Q: The target is a protein-tyrosine phosphatase family protein from Prochlorococcus marinus.

Target sequence: MKKFKSQRSFNIDWILVNELAIGRAPKYEQDFLKMRDEGIVSVLSLCREDEAEFPTQMRDLFRCERFILPDHKSGRIPSIEELNQAISLLAELKKNGPIFVHCIAAMERSPLVCMAWLIKEHNLKPQQSLDYMMQIHPGTNPLAEQFELLHEIKY

Starting minibinder: MTPEEEAEALLRLKARIHRAMRKLIKESPDISNSTRLAYLKTNDVIRNTLLKDYGVDVDDYKESDFPD

A: All structures and binding effects here are computed, not measured.

Q: Could H18V with Y61F weaken binding, taking the starting design as the parent sequence?

A: Yes, it is predicted to weaken it greatly. The binder's His18, in helix 1, hydrogen-bonds to the backbone of the target's Pro138 and Thr140, which valine's side chain cannot do. In the binder's tail loop, Phe61 loses tyrosine's contact with target Phe4. Either swap could be responsible.

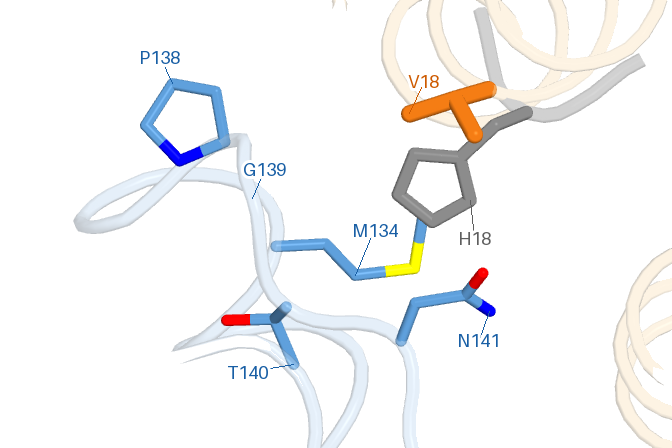
H18V near target Pro138, Thr140 and Asn141, with the old side chain gray, the new one orange and target residues blue. Dashes in these pictures mark polar contacts in a single prediction; a bond that most other predictions lack is treated as absent in the text.

Q: Is the candidate with R36K, N43D and D59E predicted to improve on the parent sequence?

A: No, it is a large step backward, with no reliable binding pose. In the parent sequence, Arg36 of helix 2 forms a salt bridge with target Asp131, Asn43 grazes target Asn141, and the tail's Asp59 pairs with target Lys73. Which swap matters is unresolved.

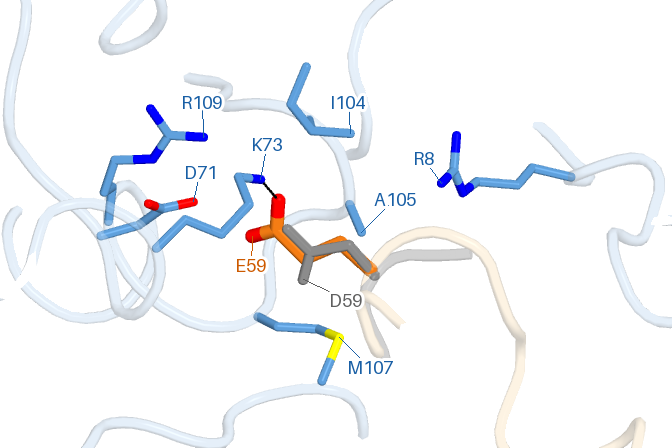
D59E near target Asp71, Lys73 and Ala105.

Q: Should E4V with N43Q strengthen or weaken binding?

A: Neither; predicted binding stays about the same. Binder position 4, early in helix 1, only brushes target Met1 either way. The longer Gln43 rests against target Asn141, but the binder's His18 loses its contact there, a possible trade-off.

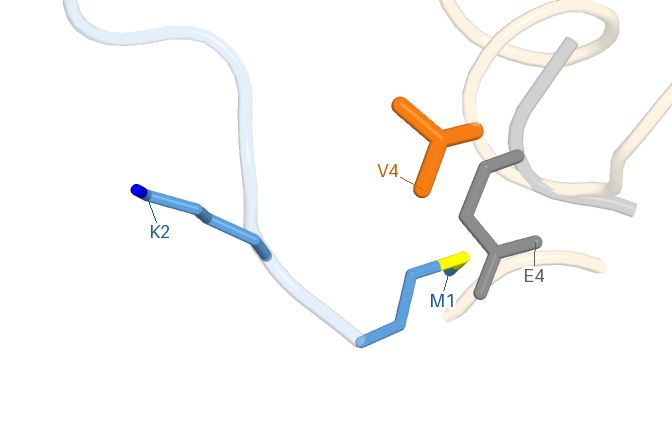
E4V near target Met1 and Lys2.

Q: Does R22M give better affinity than the parent sequence?

A: No, predicted affinity is much poorer, and no dependable pose emerges. Arg22, in binder helix 1, lies against target Met134 and Pro138 and hydrogen-bonds to the latter's backbone. Methionine is long and flexible too, but lacks a polar tip, which may matter here.

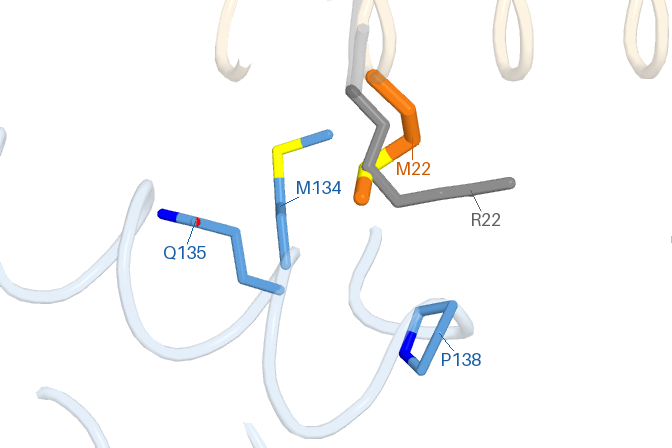
R22M near target Met134, Gln135 and Pro138.

Q: Would you rate E63F positive, negative or null for affinity?

A: Positive, by prediction, so it joins the parent sequence. The tail's Glu63 hardly reaches target Pro138, whereas phenylalanine settles against target Met107, Gly139 and Asn141. Covering that patch with a nonpolar ring probably outweighs the polar contacts lost elsewhere, including binder Arg47's salt bridge to target Glu108.

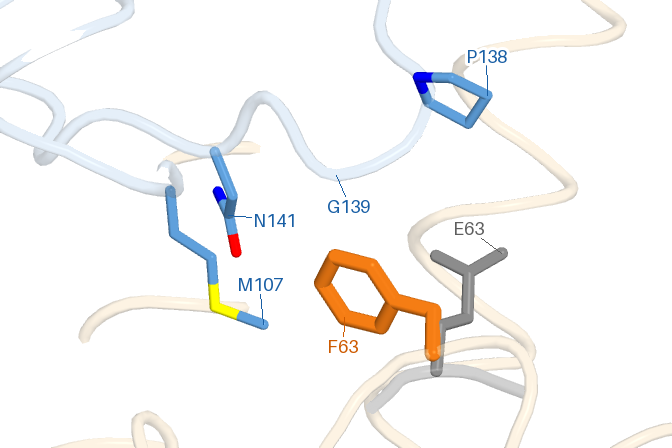
E63F near target Met107, Gly139 and Asn141.

Q: What is the expected affinity change for E4D?

A: None to speak of, and the swap is not kept. The binder's Glu4 now rests on target Met1, and the shorter aspartate hydrogen-bonds to its backbone instead. A chain end is often mobile, so holding it may be worth little.

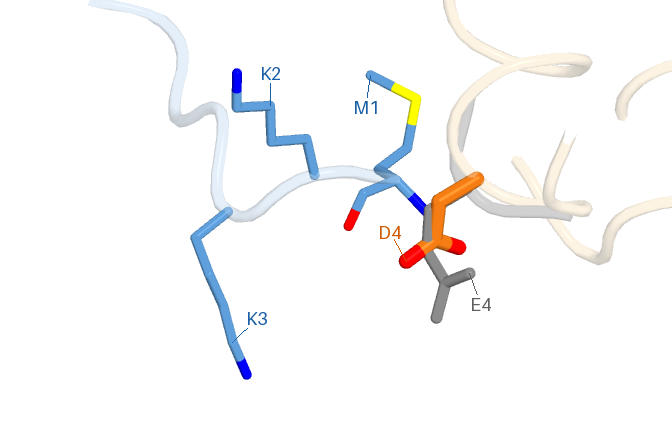
E4D near target Met1, Lys2 and Lys3.

Q: Could K26N with D44E weaken the interaction?

A: Yes, a large loss is predicted. In binder helix 1, Asn26 retains little of lysine's contact with target Gln135. In helix 2, Glu44 still touches target Leu143 but loses aspartate's hydrogen bond to the backbone of target Ala144. Glutamate may be too long, though neither swap is tested alone.

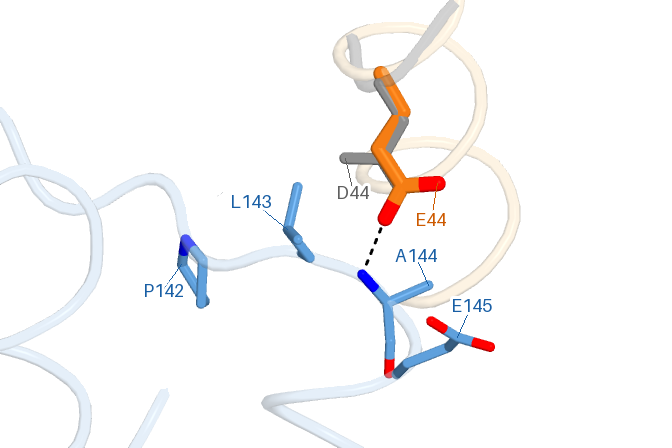
D44E near target Leu143 and Ala144.

Q: Is M21F with N43Q predicted to be an improvement?

A: Yes, an improvement, and both swaps carry forward. Phe21, in binder helix 1, lies on target Met134 as methionine did, and binder Tyr39 joins it there. Gln43 again reaches target Asn141. Aromatic rings suit methionine's polarizable sulfur, which may explain the gain, but M21F is not isolated.

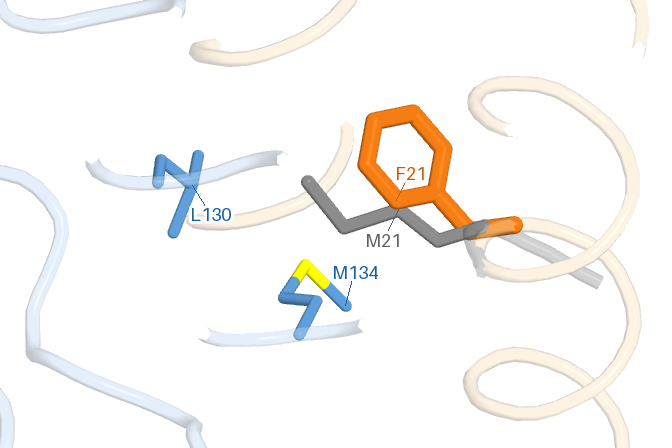
M21F near target Leu130 and Met134.

Q: Would L37K with K62D strengthen or weaken binding?

A: It is predicted to weaken it sharply. Lys37, in binder helix 2, gains a salt bridge to target Glu148 but loses leucine's contact with target Ala144. The tail's Asp62 trades lysine's hydrogen bonds to target Ser6 and Gln7 for salt bridges to target Arg8 and Arg24. Exposed charge pairs may not repay the lost fit.

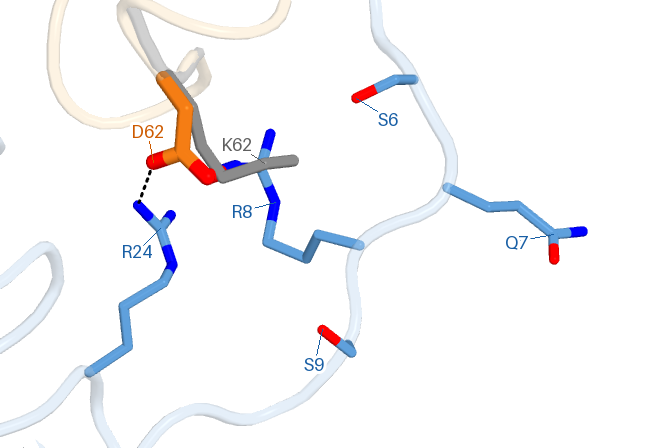
K62D near target Ser6, Gln7, Arg8 and Arg24.

Q: Does R22Y with Y39F give better affinity?

A: No, predicted affinity is about equal, so neither is kept. Binder Tyr22 loses arginine's hydrogen bonds but lies against target Met134 and Gln135, while Phe39, in helix 2, stays on Met134. Arginine is apparently replaceable in this setting; perhaps a broad, flat group serves where methionine does not.

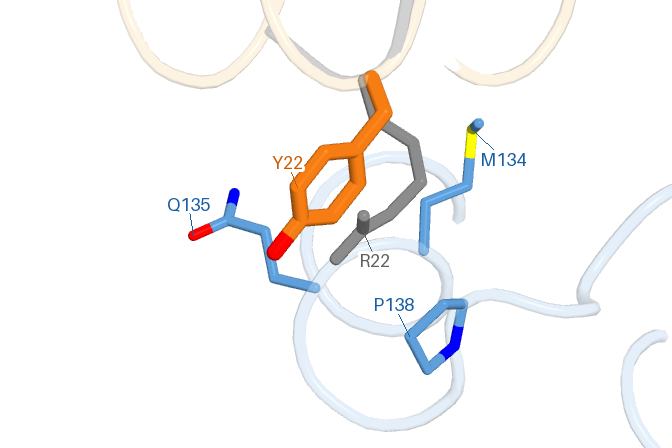
R22Y near target Met134, Gln135 and Pro138.

Q: Is E4K with H18N positive, negative or null for affinity?

A: Negative, the prediction says, and the binder sits differently. Its Lys4 has no lasting hold on target Met1. Its Asn18 lacks histidine's hydrogen bond to the backbone of target Pro138, bonding through its own backbone to target Gln135 instead. The shifted pose obscures each swap's share.

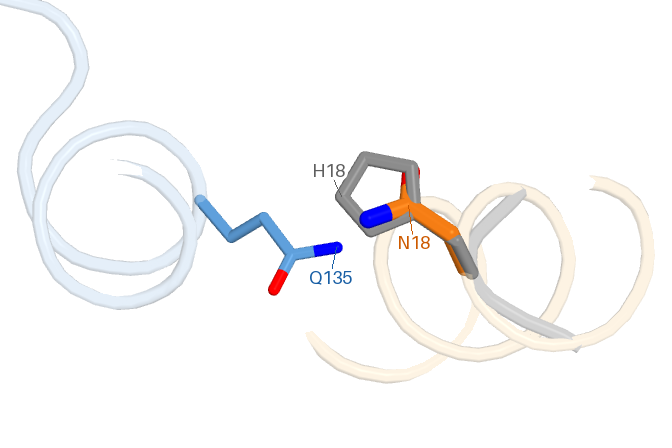
H18N near target Gln135, with the earlier binder laid onto the candidate's pose.

Q: What affinity change is expected for R36K with V58R?

A: A large decrease, with no trustworthy pose. The binder's Arg36 lies along target Gln127 and Leu130 while pairing with Asp131; the tail's Val58 only skims target His72 and Met107. Both candidates carrying R36K lose their pose, hinting that charge alone cannot replace arginine's flat guanidinium group, though both include other swaps.

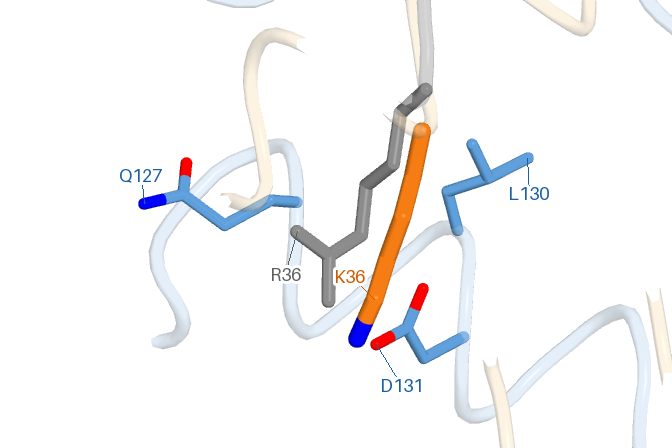
R36K near target Gln127, Leu130 and Asp131, with the candidate laid onto the earlier pose.

Q: Could E4D, Y39F and V45I together weaken the interaction?

A: Unlikely; they are predicted to strengthen it, and all enter the parent sequence. Binder Asp4 hydrogen-bonds to the backbone of target Met1, Phe39 stays on target Met134, and Ile45, in helix 2, makes no lasting target contact, like valine before it. Binder His18 gains contacts with target Met134, Thr140 and Asn141. E4D alone was neutral, and no single swap can claim the gain.

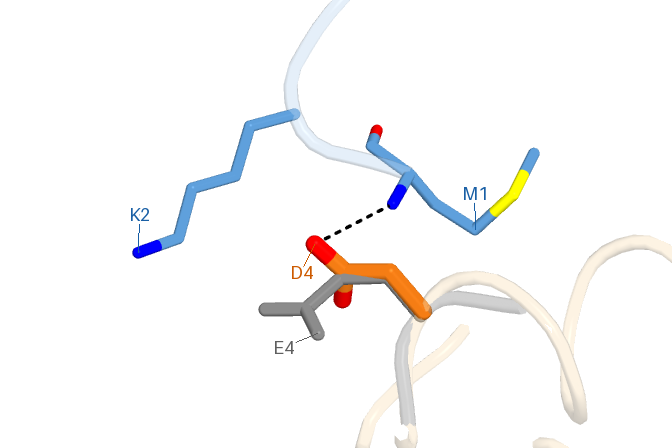
E4D near target Met1 and Lys2.

Q: Is L11E with F66W predicted to improve on the parent sequence?

A: No, it is a major setback, leaving no credible pose. The binder's Leu11, in helix 1, rests on target Met1, which the tail's Phe66 just brushes. A charge replacing leucine could disturb the binder's own packing, or tryptophan could crowd the tail; these light contacts do not settle it.

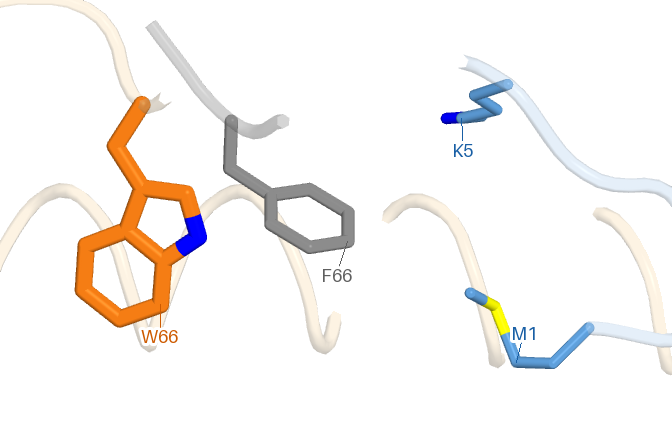
F66W near target Met1 and Lys5, with the candidate laid onto the earlier pose.

Q: Should R47Q strengthen or weaken binding?

A: Neither; predicted binding barely moves, and arginine stays. Arg47, in binder helix 2, touches target His72 and Leu143. Glutamine keeps the His72 contact while binder Asp44 picks up Leu143. With the Glu108 salt bridge already absent, the positive charge seems dispensable.

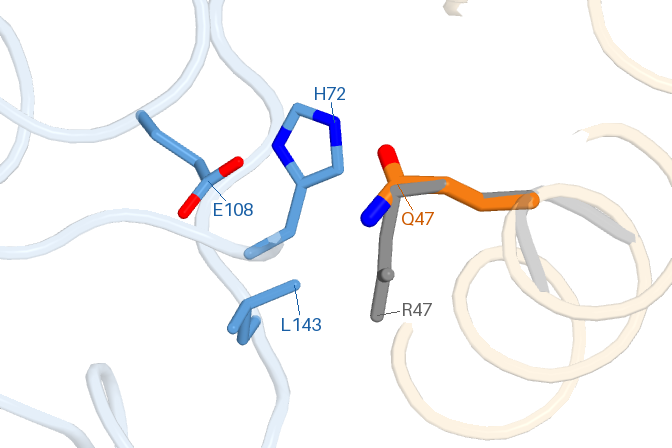
R47Q near target His72, Glu108 and Leu143.

Q: Does H18D give better affinity?

A: No, predicted affinity is poorer. The binder's His18 lies against target Met134 and Asn141 and hydrogen-bonds to the backbone of Thr140. Aspartate scarcely reaches this surface and cannot donate a hydrogen bond to a backbone carbonyl. Together with the valine and asparagine candidates, this suggests that histidine's reach and donor ability both count.

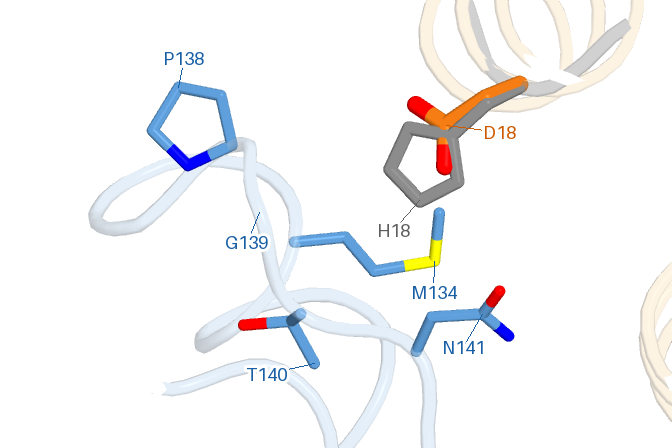
H18D near target Met134, Thr140 and Asn141.

Q: How does P29R with L51K rate for affinity: positive, negative or null?

A: Strongly negative, as modelled, with a changed pose. Pro29, in the loop between the binder's helices, grazes target Asp131, whereas Arg29 pairs with target Glu38, outside the original site. Lys51, in helix 2, loses leucine's faint contact with target His72 and Lys73. Removing proline might loosen the turn, but the cause is uncertain.

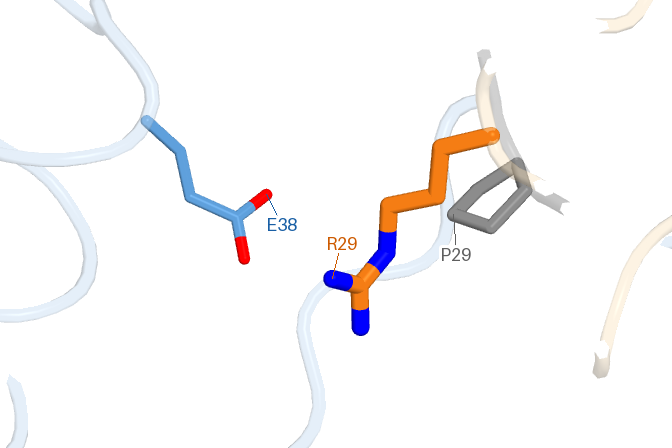
P29R near target Glu38, with the earlier binder laid onto the candidate's pose.

Q: What is the expected affinity change for S34A with N48D?

A: An increase, and both swaps are kept. Neither position, both in binder helix 2, holds a steady target contact before or after, although binder Asp44 gains contact with target Leu143. Alanine favors helices and might steady this one, but the contacts do not explain the gain.

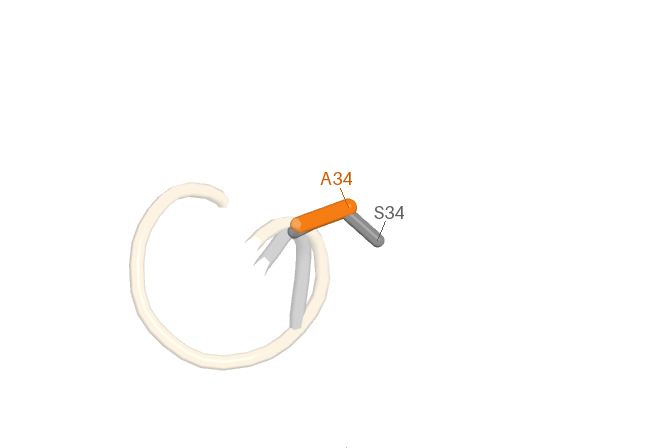
S34A, with no target residue close enough to be drawn.

Q: Which design is best overall, and what does this target want from a binder?

A: That last candidate, predicted to bind far better than the start, carries E4D, M21F, S34A, Y39F, N43Q, V45I, N48D and E63F.

Final sequence: MTPDEEAEALLRLKARIHRAFRKLIKESPDISNATRLAFLKTQDIIRDTLLKDYGVDVDDYKFSDFPD

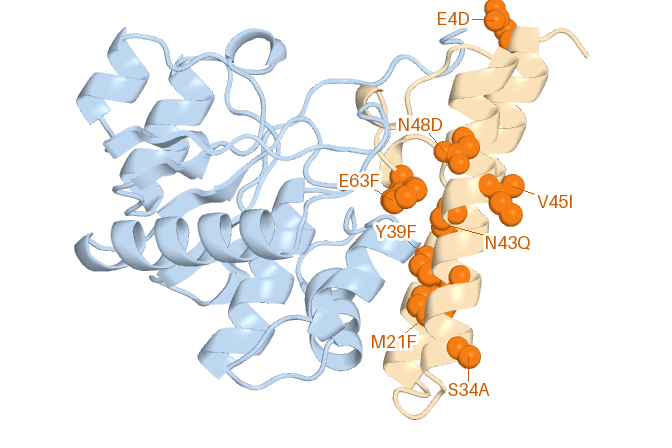
The whole final complex, with the target pale blue, the binder pale orange and side chains that differ from the start as orange spheres.

The predictions favor nonpolar cover on the target's methionines. The clearest case is binder Phe63 at Met107; binder Phe21 and Phe39 around Met134 are supported only in combination. Binder Leu40 lies against target Pro142, Ala144 and Phe147, though it is never varied.

They also favor polar groups that fit the target's backbone: binder His18 at Pro138 and Thr140, arginine or possibly tyrosine at binder position 22, and, less certainly, the short Asp44 at Ala144. Binder Arg36 looks worth keeping opposite target Asp131, while position 47 tolerates glutamine and position 4 tolerates aspartate.

They disfavor smaller side chains at binder position 18 and methionine at 22. They also caution against seemingly conservative swaps such as R36K and D44E, and against trading established contacts for salt bridges, since both candidates whose swapped residues form new ones are predicted to bind much more weakly.